Side-chain replacements in a minibinder against a DUF2750 domain-containing protein

The surface this binder covers lies near the C-terminal end of the target, a DUF2750 domain-containing protein. It consists of one face of a helix, where leucines and tyrosines sit among charged and polar side chains, and a nearby stretch that runs into a loop and carries arginines, a leucine and a histidine. The binder is an 80-residue miniprotein that lays two helices across this patch. All structures and binding effects here are model predictions, and experiments might show something different.

Target sequence: MRNPYQRKAASKSQTTPSGSSLKDAYRQFIQNIVMQRHVIALYHDGWALCSTPSGQHALSVWQNKSLAKLLIKDNWAQYEIQEVPLLAFIEKLIPFLKENNTILSLDLTPEGNNLLVSPDSLLLDIKNFLYQIYLQRPDVFAELKLPLPRDIRLHNSASS

Starting binder: HKSPEEKLEEAKKELEEDNKNVLENYNVLKKRTGDEEELQDLIDTAFEGIRKDKREKYGDKFDGLVDEYKQRVIEIVKNQ

The predicted pose of the binder on its target:
């Protein structure tokens, strides 16, 4: 059995207009998961995966539970919502995805729309947003106890 | 209680690692964008964060050292 939603693979169902609205959605996703300090995923004996047209696996994550709940049907009917803390996402889940050549599907909809992003790209953009808060809103950074951007490594200190 | 020379050596080792991280981030961003302003902004933002970190840990005595290490990154990416 193939991964769920294979027939309407998310990357091939990209909506128009492109560019500007996709960048805004991506920025909003990053802002939300950082400010709320978690990301939403689905789990049932493994994480909920979808496939790209090239056959690469993507782990599906959402900015909130309401979006994820729309996907708990059909092949994913037995999946349950998991709230993944931001630090665990950064330090454990992202390295796991990199090791397994798996990318990320952000905010998959029932219509098959999503954003596909590499773990390195998402981690970089999370780090950059954390830098902006760290420099411009240190009060918010301290109140939320956000991770220091310098402690976030794209590689786990291994030589390249 | 660390001596001034021990603090300097510690800061240099930290900045060598900081430079390595900035270059890794730069290379990831460069693969997906040709926007020179975005690439430069990544470097500038990272080193403002590094400066803040060193000031909090050591005071302002290493601002010049931070500037020196930033220029090393700029030279490396300029020659790519």

At the start, binder helix 1 meets the target's R153 with E17 and N21, its H155 with E24, and the area around its L124 with N25, V28 and L29. Binder R32 reaches target S121 and D125. On helix 2, binder L42, T45, E48, K52 and D53 together cover target L124, Y131, Y134, L135 and R150. Each mutant is built from and compared with the best design so far, which I call the reference. Initially that is the starting binder.

The first mutant combines N21V in helix 1 with D53Y in helix 2, and it is a far poorer predicted binder. In the reference, binder N21 rests against target R153, while binder D53 hydrogen bonds to target Y134 and forms a salt bridge with target R150. The mutant cannot be placed reliably on the target, so its contacts are unknown. Valine removes a polar amide and tyrosine puts a large neutral ring where a small acid was. Either could suit this arginine-rich area badly, but their effects cannot be separated.

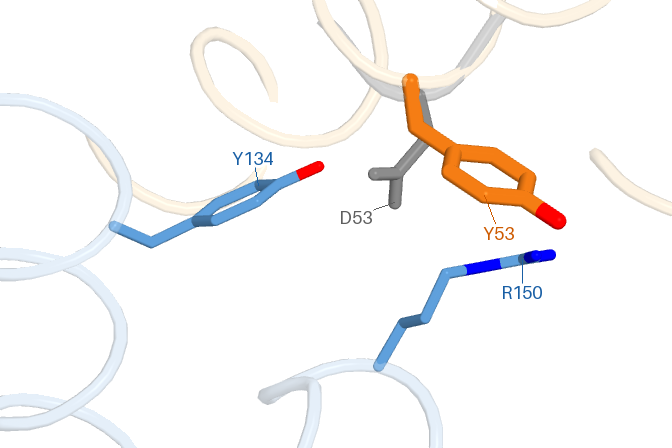
D53Y with the variant laid onto the earlier design's pose, showing the old side chain in gray, the new one in orange, and target Y134 and R150 in blue. Only one of the repeated predictions is pictured each time, with dashes for its possible hydrogen bonds; the discussion ignores those that don't recur across predictions.

With E24H, in helix 1, predicted binding is much weaker. The original glutamate lies against target H155, and the histidine version yields no trustworthy complex. Since the same target loop carries R153, a reasonable inference is that negative charge is useful here and a mostly neutral imidazole cannot stand in for it.

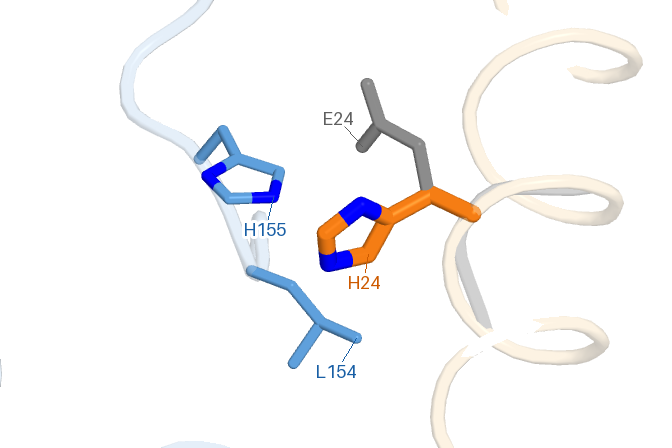
E24H overlaid on the earlier design's pose, beside target L154 and H155.

L42F, in helix 2, underperforms badly in silico. Binder L42 touches target L124 in the reference, whereas the mutant's binding mode is uncertain. Both side chains are hydrophobic, so shape is the likelier issue: a rigid aromatic ring may not fit the space that a leucine occupies.

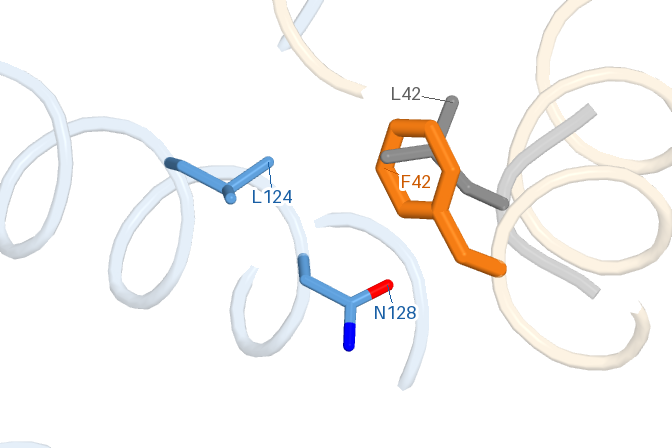
L42F with target L124 and N128.

L42P, at the same position, is predicted to be strongly deleterious. Again there is no dependable model to show what becomes of the contact with target L124. Proline lacks the backbone NH that a helix needs for hydrogen bonding, so it may distort helix 2 as well as removing leucine's reach.

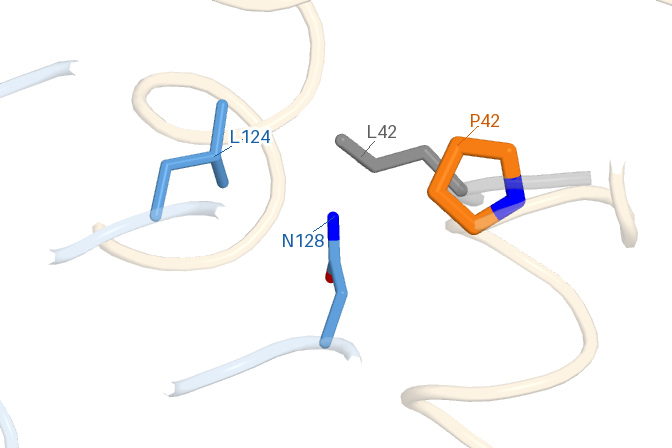
L42P with target L124 and N128.

The mutant carrying T45W, one turn further along helix 2, comes out far behind. Binder T45 sits against target Y131, and with tryptophan there the prediction does not settle on an arrangement. Pairing two aromatic rings can look attractive, but if the helix already lies close to the tyrosine, an indole may simply push the partners apart.

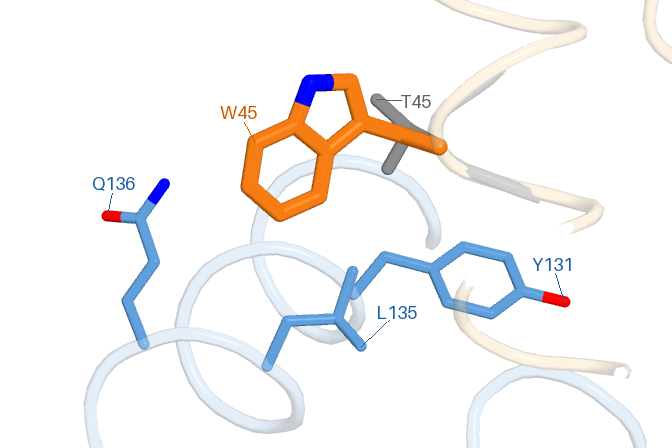
T45W overlaid on the earlier design's pose, with target Y131, L135 and Q136.

L29M, in helix 1, is predicted to be neutral. Methionine leans on target L124 just as leucine does, which suggests that a flexible hydrophobic side chain of similar size can do the same job. A hydrogen bond also appears between binder N25 and target K127, without any evident benefit. The starting binder remains the reference.

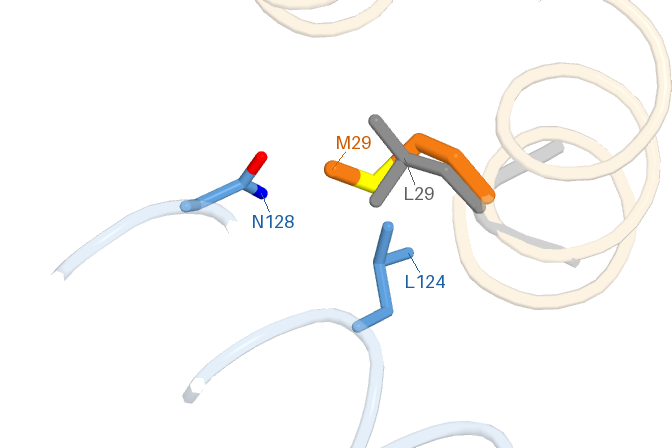
L29M with target L124 and N128.

K54R, in helix 2, gives a better predicted binder. The lysine has no consistent contact with the target, and the arginine ends up near target R150, a charge of the same sign. That would ordinarily be unfavorable, so the contacts do not explain the gain. K54R is carried forward in the new reference.

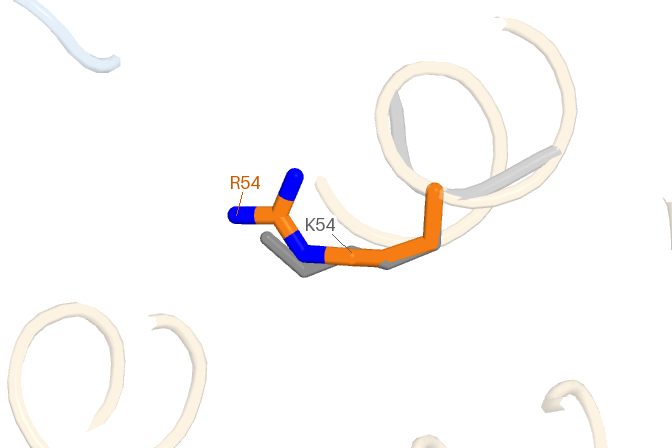
K54R with the old binder laid onto the new pose and no target residue close enough to be drawn.

G34D, in the binder loop between helices 1 and 2, leaves predicted binding about the same. Neither glycine nor aspartate engages the target steadily. The loop appears to tolerate the added charge and reduced flexibility, and the replacement is not kept.

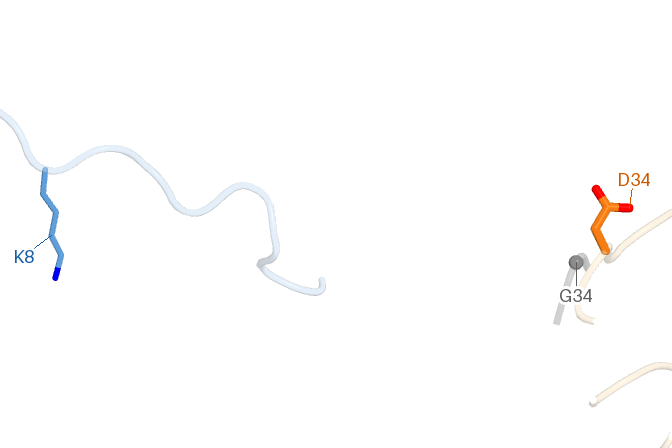
G34D with target K8.

Combining N25I in helix 1 with T45Y in helix 2 makes predicted binding far weaker. In the reference, binder N25 nestles against target L124 and L154, and binder T45 against target Y131. No reliable placement emerges for the mutant. Tyrosine could crowd position 45 in the way proposed for tryptophan, and isoleucine removes a polar group within reach of target K127. Neither replacement is tested alone, so the loss cannot be assigned to one.

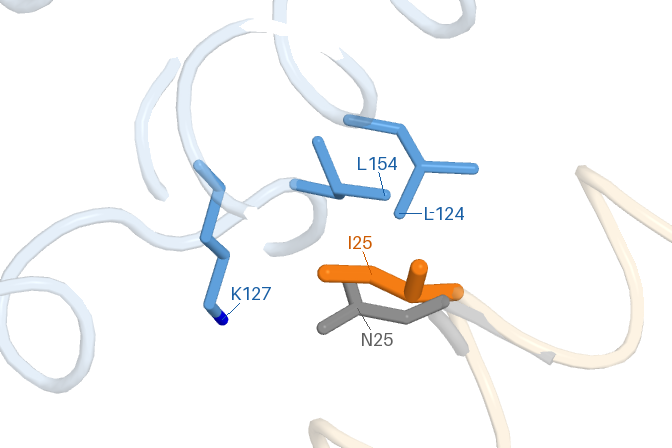
N25I overlaid on the earlier design's pose, among target L124, K127 and L154.

K20E, in helix 1, outperforms the reference in silico by a wide margin. The lysine makes no lasting target contact, but the glutamate forms a salt bridge with target R153. Its neighbors gain interactions too: binder E24 pairs with the same arginine, binder D18 pairs with target R150, and binder N21 hydrogen bonds to the backbone of that R150. Reversing the charge probably lets this part of helix 1 settle against the basic stretch of the target. It also shows that a position with no contact can still be within reach of a useful one. The reference now carries K20E and K54R.

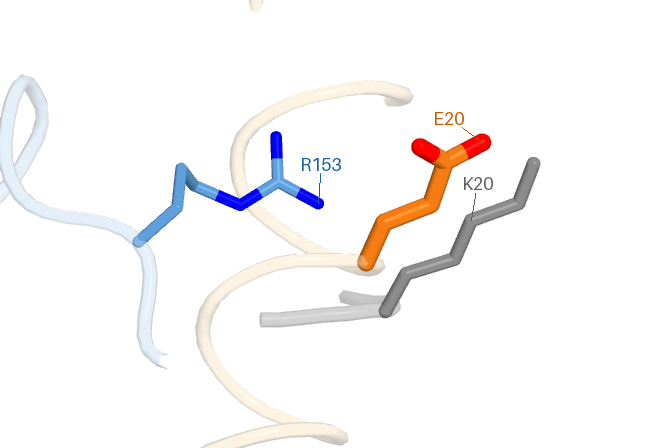
K20E with target R153.

The pair D18P and R54G, in helices 1 and 2 respectively, is predicted to be highly deleterious. Beforehand, binder D18 has a salt bridge to target R150 and binder R54 lies near that same residue. Afterward the complex is too uncertain to read. Besides removing an acid, this mutant puts the two residues least suited to helices into helical positions, so damage to the binder's fold is plausible, though the share of each is unknown.

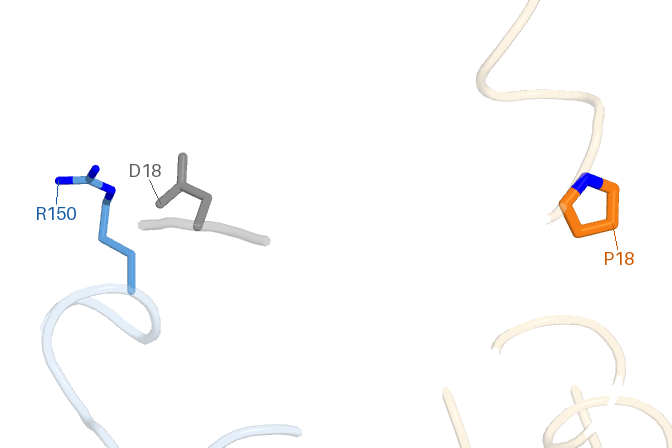
D18P overlaid on the earlier design's pose, with target R150.

With A46M, in helix 2, the mutant comes out level in the prediction. Alanine and methionine both contact target Y131. Elsewhere, the salt bridge from binder D18 to target R150 disappears, as does a hydrogen bond from binder N21 to the backbone of target I152. The longer side chain seems to be accommodated without a net advantage, and the reference keeps its alanine.

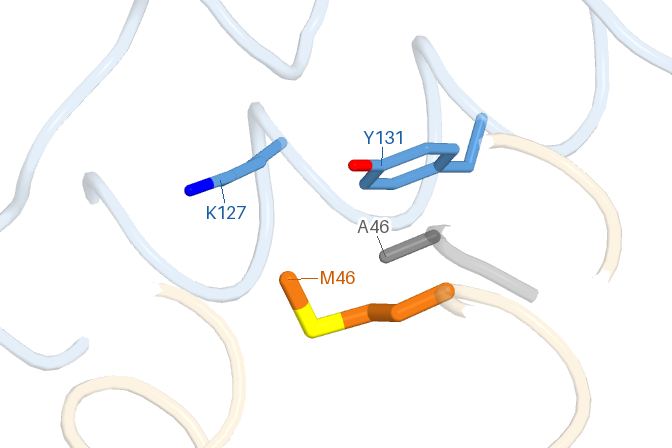
A46M with target K127 and Y131.

N25D in helix 1 together with E48Q in helix 2 comes out ahead in the prediction. In the reference, binder N25 hydrogen bonds to target K127 and touches target L124 and L154. Aspartate turns the hydrogen bond into a salt bridge and stays against L124, though no longer against L154. At binder position 48, glutamine rests on target L135 as glutamate does. The new charge pair, made with almost no change in side-chain size, is a tempting explanation, but removing the charge at 48 could also contribute. Both replacements join K20E and K54R in the reference.

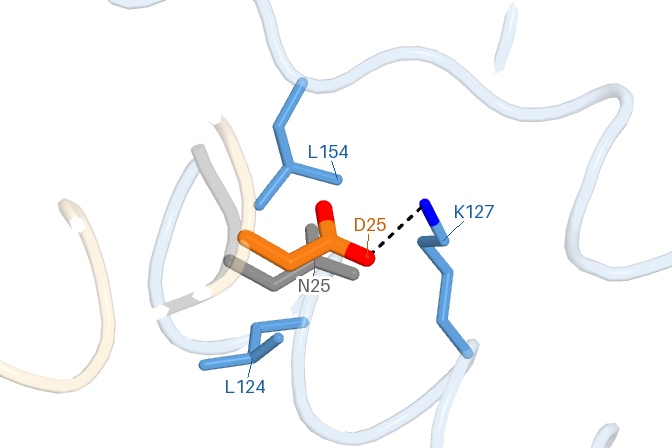
N25D with target L124, K127 and L154.

E24W, in helix 1, makes a poorer predicted binder. By now binder E24 has a salt bridge to target R153 and both touches target L154 and hydrogen bonds to its backbone. Tryptophan lies against target L154 and H155 but makes neither polar interaction. Binder E20 also loses its bridge to target R153, while binder E17 gains one. Taken with E24H, this suggests that a ring on this loop is no substitute for a carboxylate.

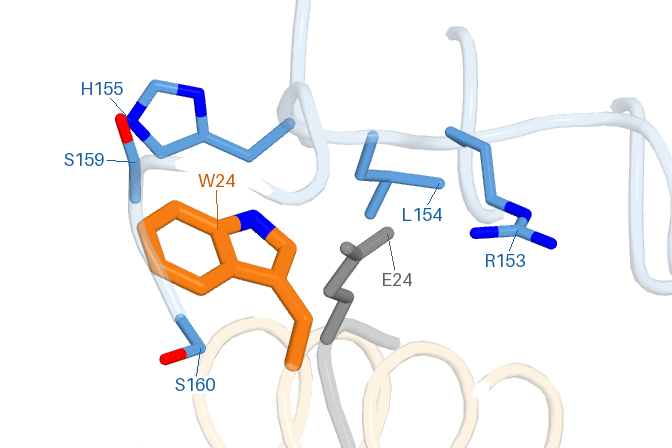
E24W with target R153, L154, H155, S159 and S160.

Predicted binding is essentially unchanged by K12R, earlier in helix 1. Neither side chain has a regular partner on the target, and the positive charge is conserved, so there is little reason to expect an effect. The reference stays as it is.

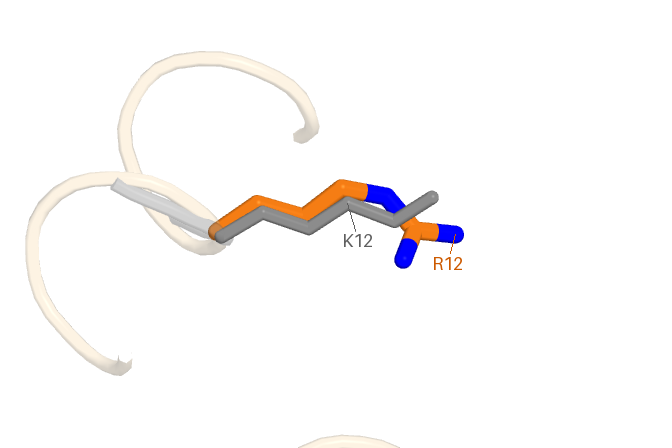
K12R with the old binder laid onto the new pose and no target residue near enough to be drawn.

E17D, in helix 1, is predicted to be neutral. Binder E17 only grazes target R153 in the current reference, and the shorter aspartate forms a salt bridge with it. However, the hydrogen bonds from binder N21 and E24 to the backbone of target I152 and L154 are lost. The gain and losses may offset each other, which is a good reason to inspect the whole interface after any replacement. E17D is not adopted.

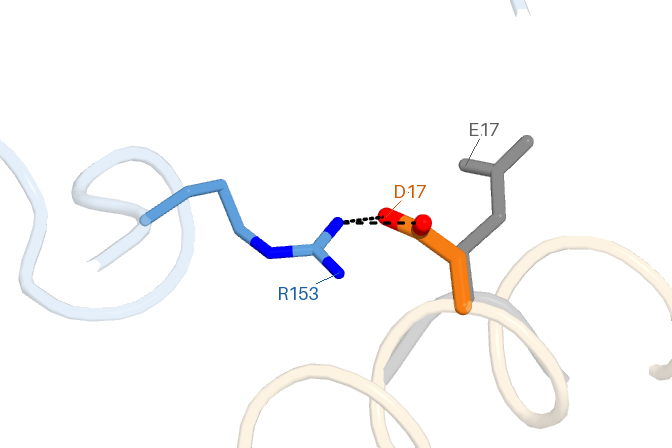
E17D with target R153.

The Q48A mutant, altered in helix 2, performs on a par with the reference in silico. Alanine still reaches target L135, although binder E24 loses its hydrogen bond to the backbone of target L154. The leucine contact apparently needs little more than the base of the side chain. Glutamine stays in the reference.

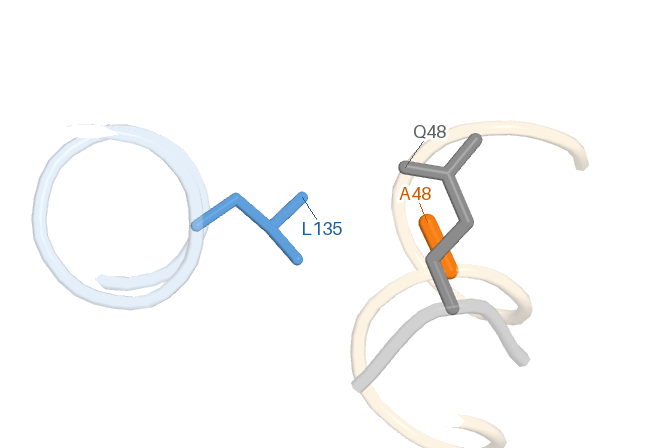
Q48A with target L135.

E17H, in helix 1, is neither a better nor a poorer predicted binder. Histidine lies against target R153 and hydrogen bonds to it, where glutamate makes only a glancing contact. The bond from binder E24 to the target L154 backbone again drops out. With binder E20 and E24 already paired to that arginine, a further partner at position 17 may add little, and the reference is unchanged.

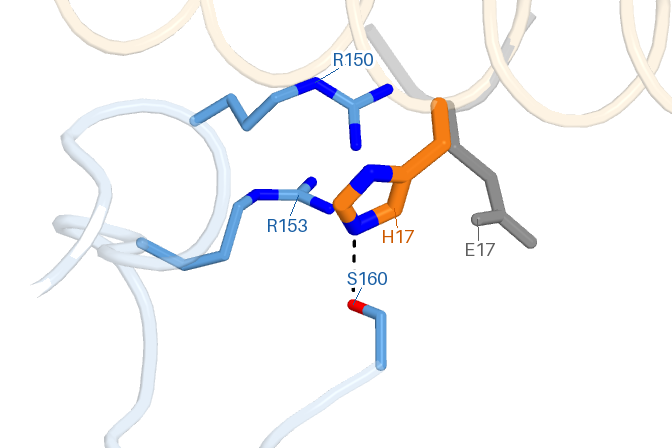
E17H with target R150, R153 and S160.

R32V, near the end of helix 1, leaves predicted binding much weaker. The arginine hydrogen bonds to both the side chain and the backbone of target S121 and forms a salt bridge with target D125. Valine merely brushes target S121 and R7. A new salt bridge between binder D41 and target R2 evidently does not compensate. The likely reason is that a short nonpolar side chain supplies none of arginine's reach, charge or hydrogen-bond donors, and the replacement is discarded.

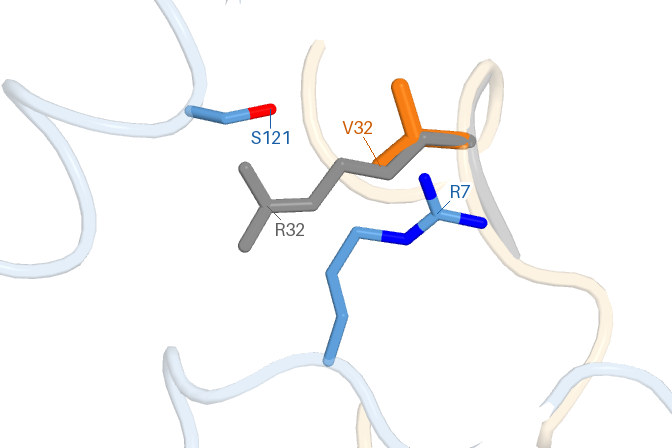
R32V with the old binder laid onto the new pose, beside target R7 and S121.

The best design overall carries K20E, N25D, E48Q and K54R. It is a far better predicted binder than the starting design, and its interface is modelled with confidence.

Final binder: HKSPEEKLEEAKKELEEDNENVLEDYNVLKKRTGDEEELQDLIDTAFQGIRKDRREKYGDKFDGLVDEYKQRVIEIVKNQ

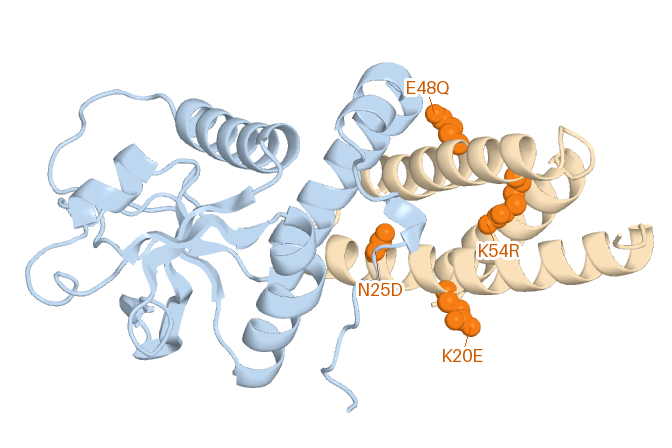
The whole final complex, with the target in pale blue, the binder in pale orange, and side chains that differ from the start as orange spheres.

For this target, the predictions favor a helix 1 whose charges complement the surface beneath it. That means glutamates at binder positions 20 and 24 facing target R153, and arginine at 32 facing target S121 and D125. Aspartate at 25, facing target K127, fits the same pattern, although its benefit is seen only together with E48Q. Binder N21 adds hydrogen bonds to target K127 and to the backbone of target R150 and I152. Between these polar sites, moderately sized hydrophobic residues at binder positions 28 and 29 cover target L124, with methionine an acceptable alternative at 29.

On helix 2, the favored design has compact T45 and A46 against target Y131, K52 against target Y134, and D53 linking target Y134 and R150. Leucine is preferred to the alternatives tried at binder position 42, although it is not among the final contacts, and arginine is preferred to lysine at 54 for reasons the contacts leave open. Binder positions 12, 17, 34, 46 and 48 tolerate the replacements tried. The predictions argue against aromatic rings at binder positions 24, 42 and 45, against lysine at 20, and against trading R32 for a short nonpolar residue. They also advise caution with proline or glycine inside the helices and with replacing the polar groups of N21 and D53 together.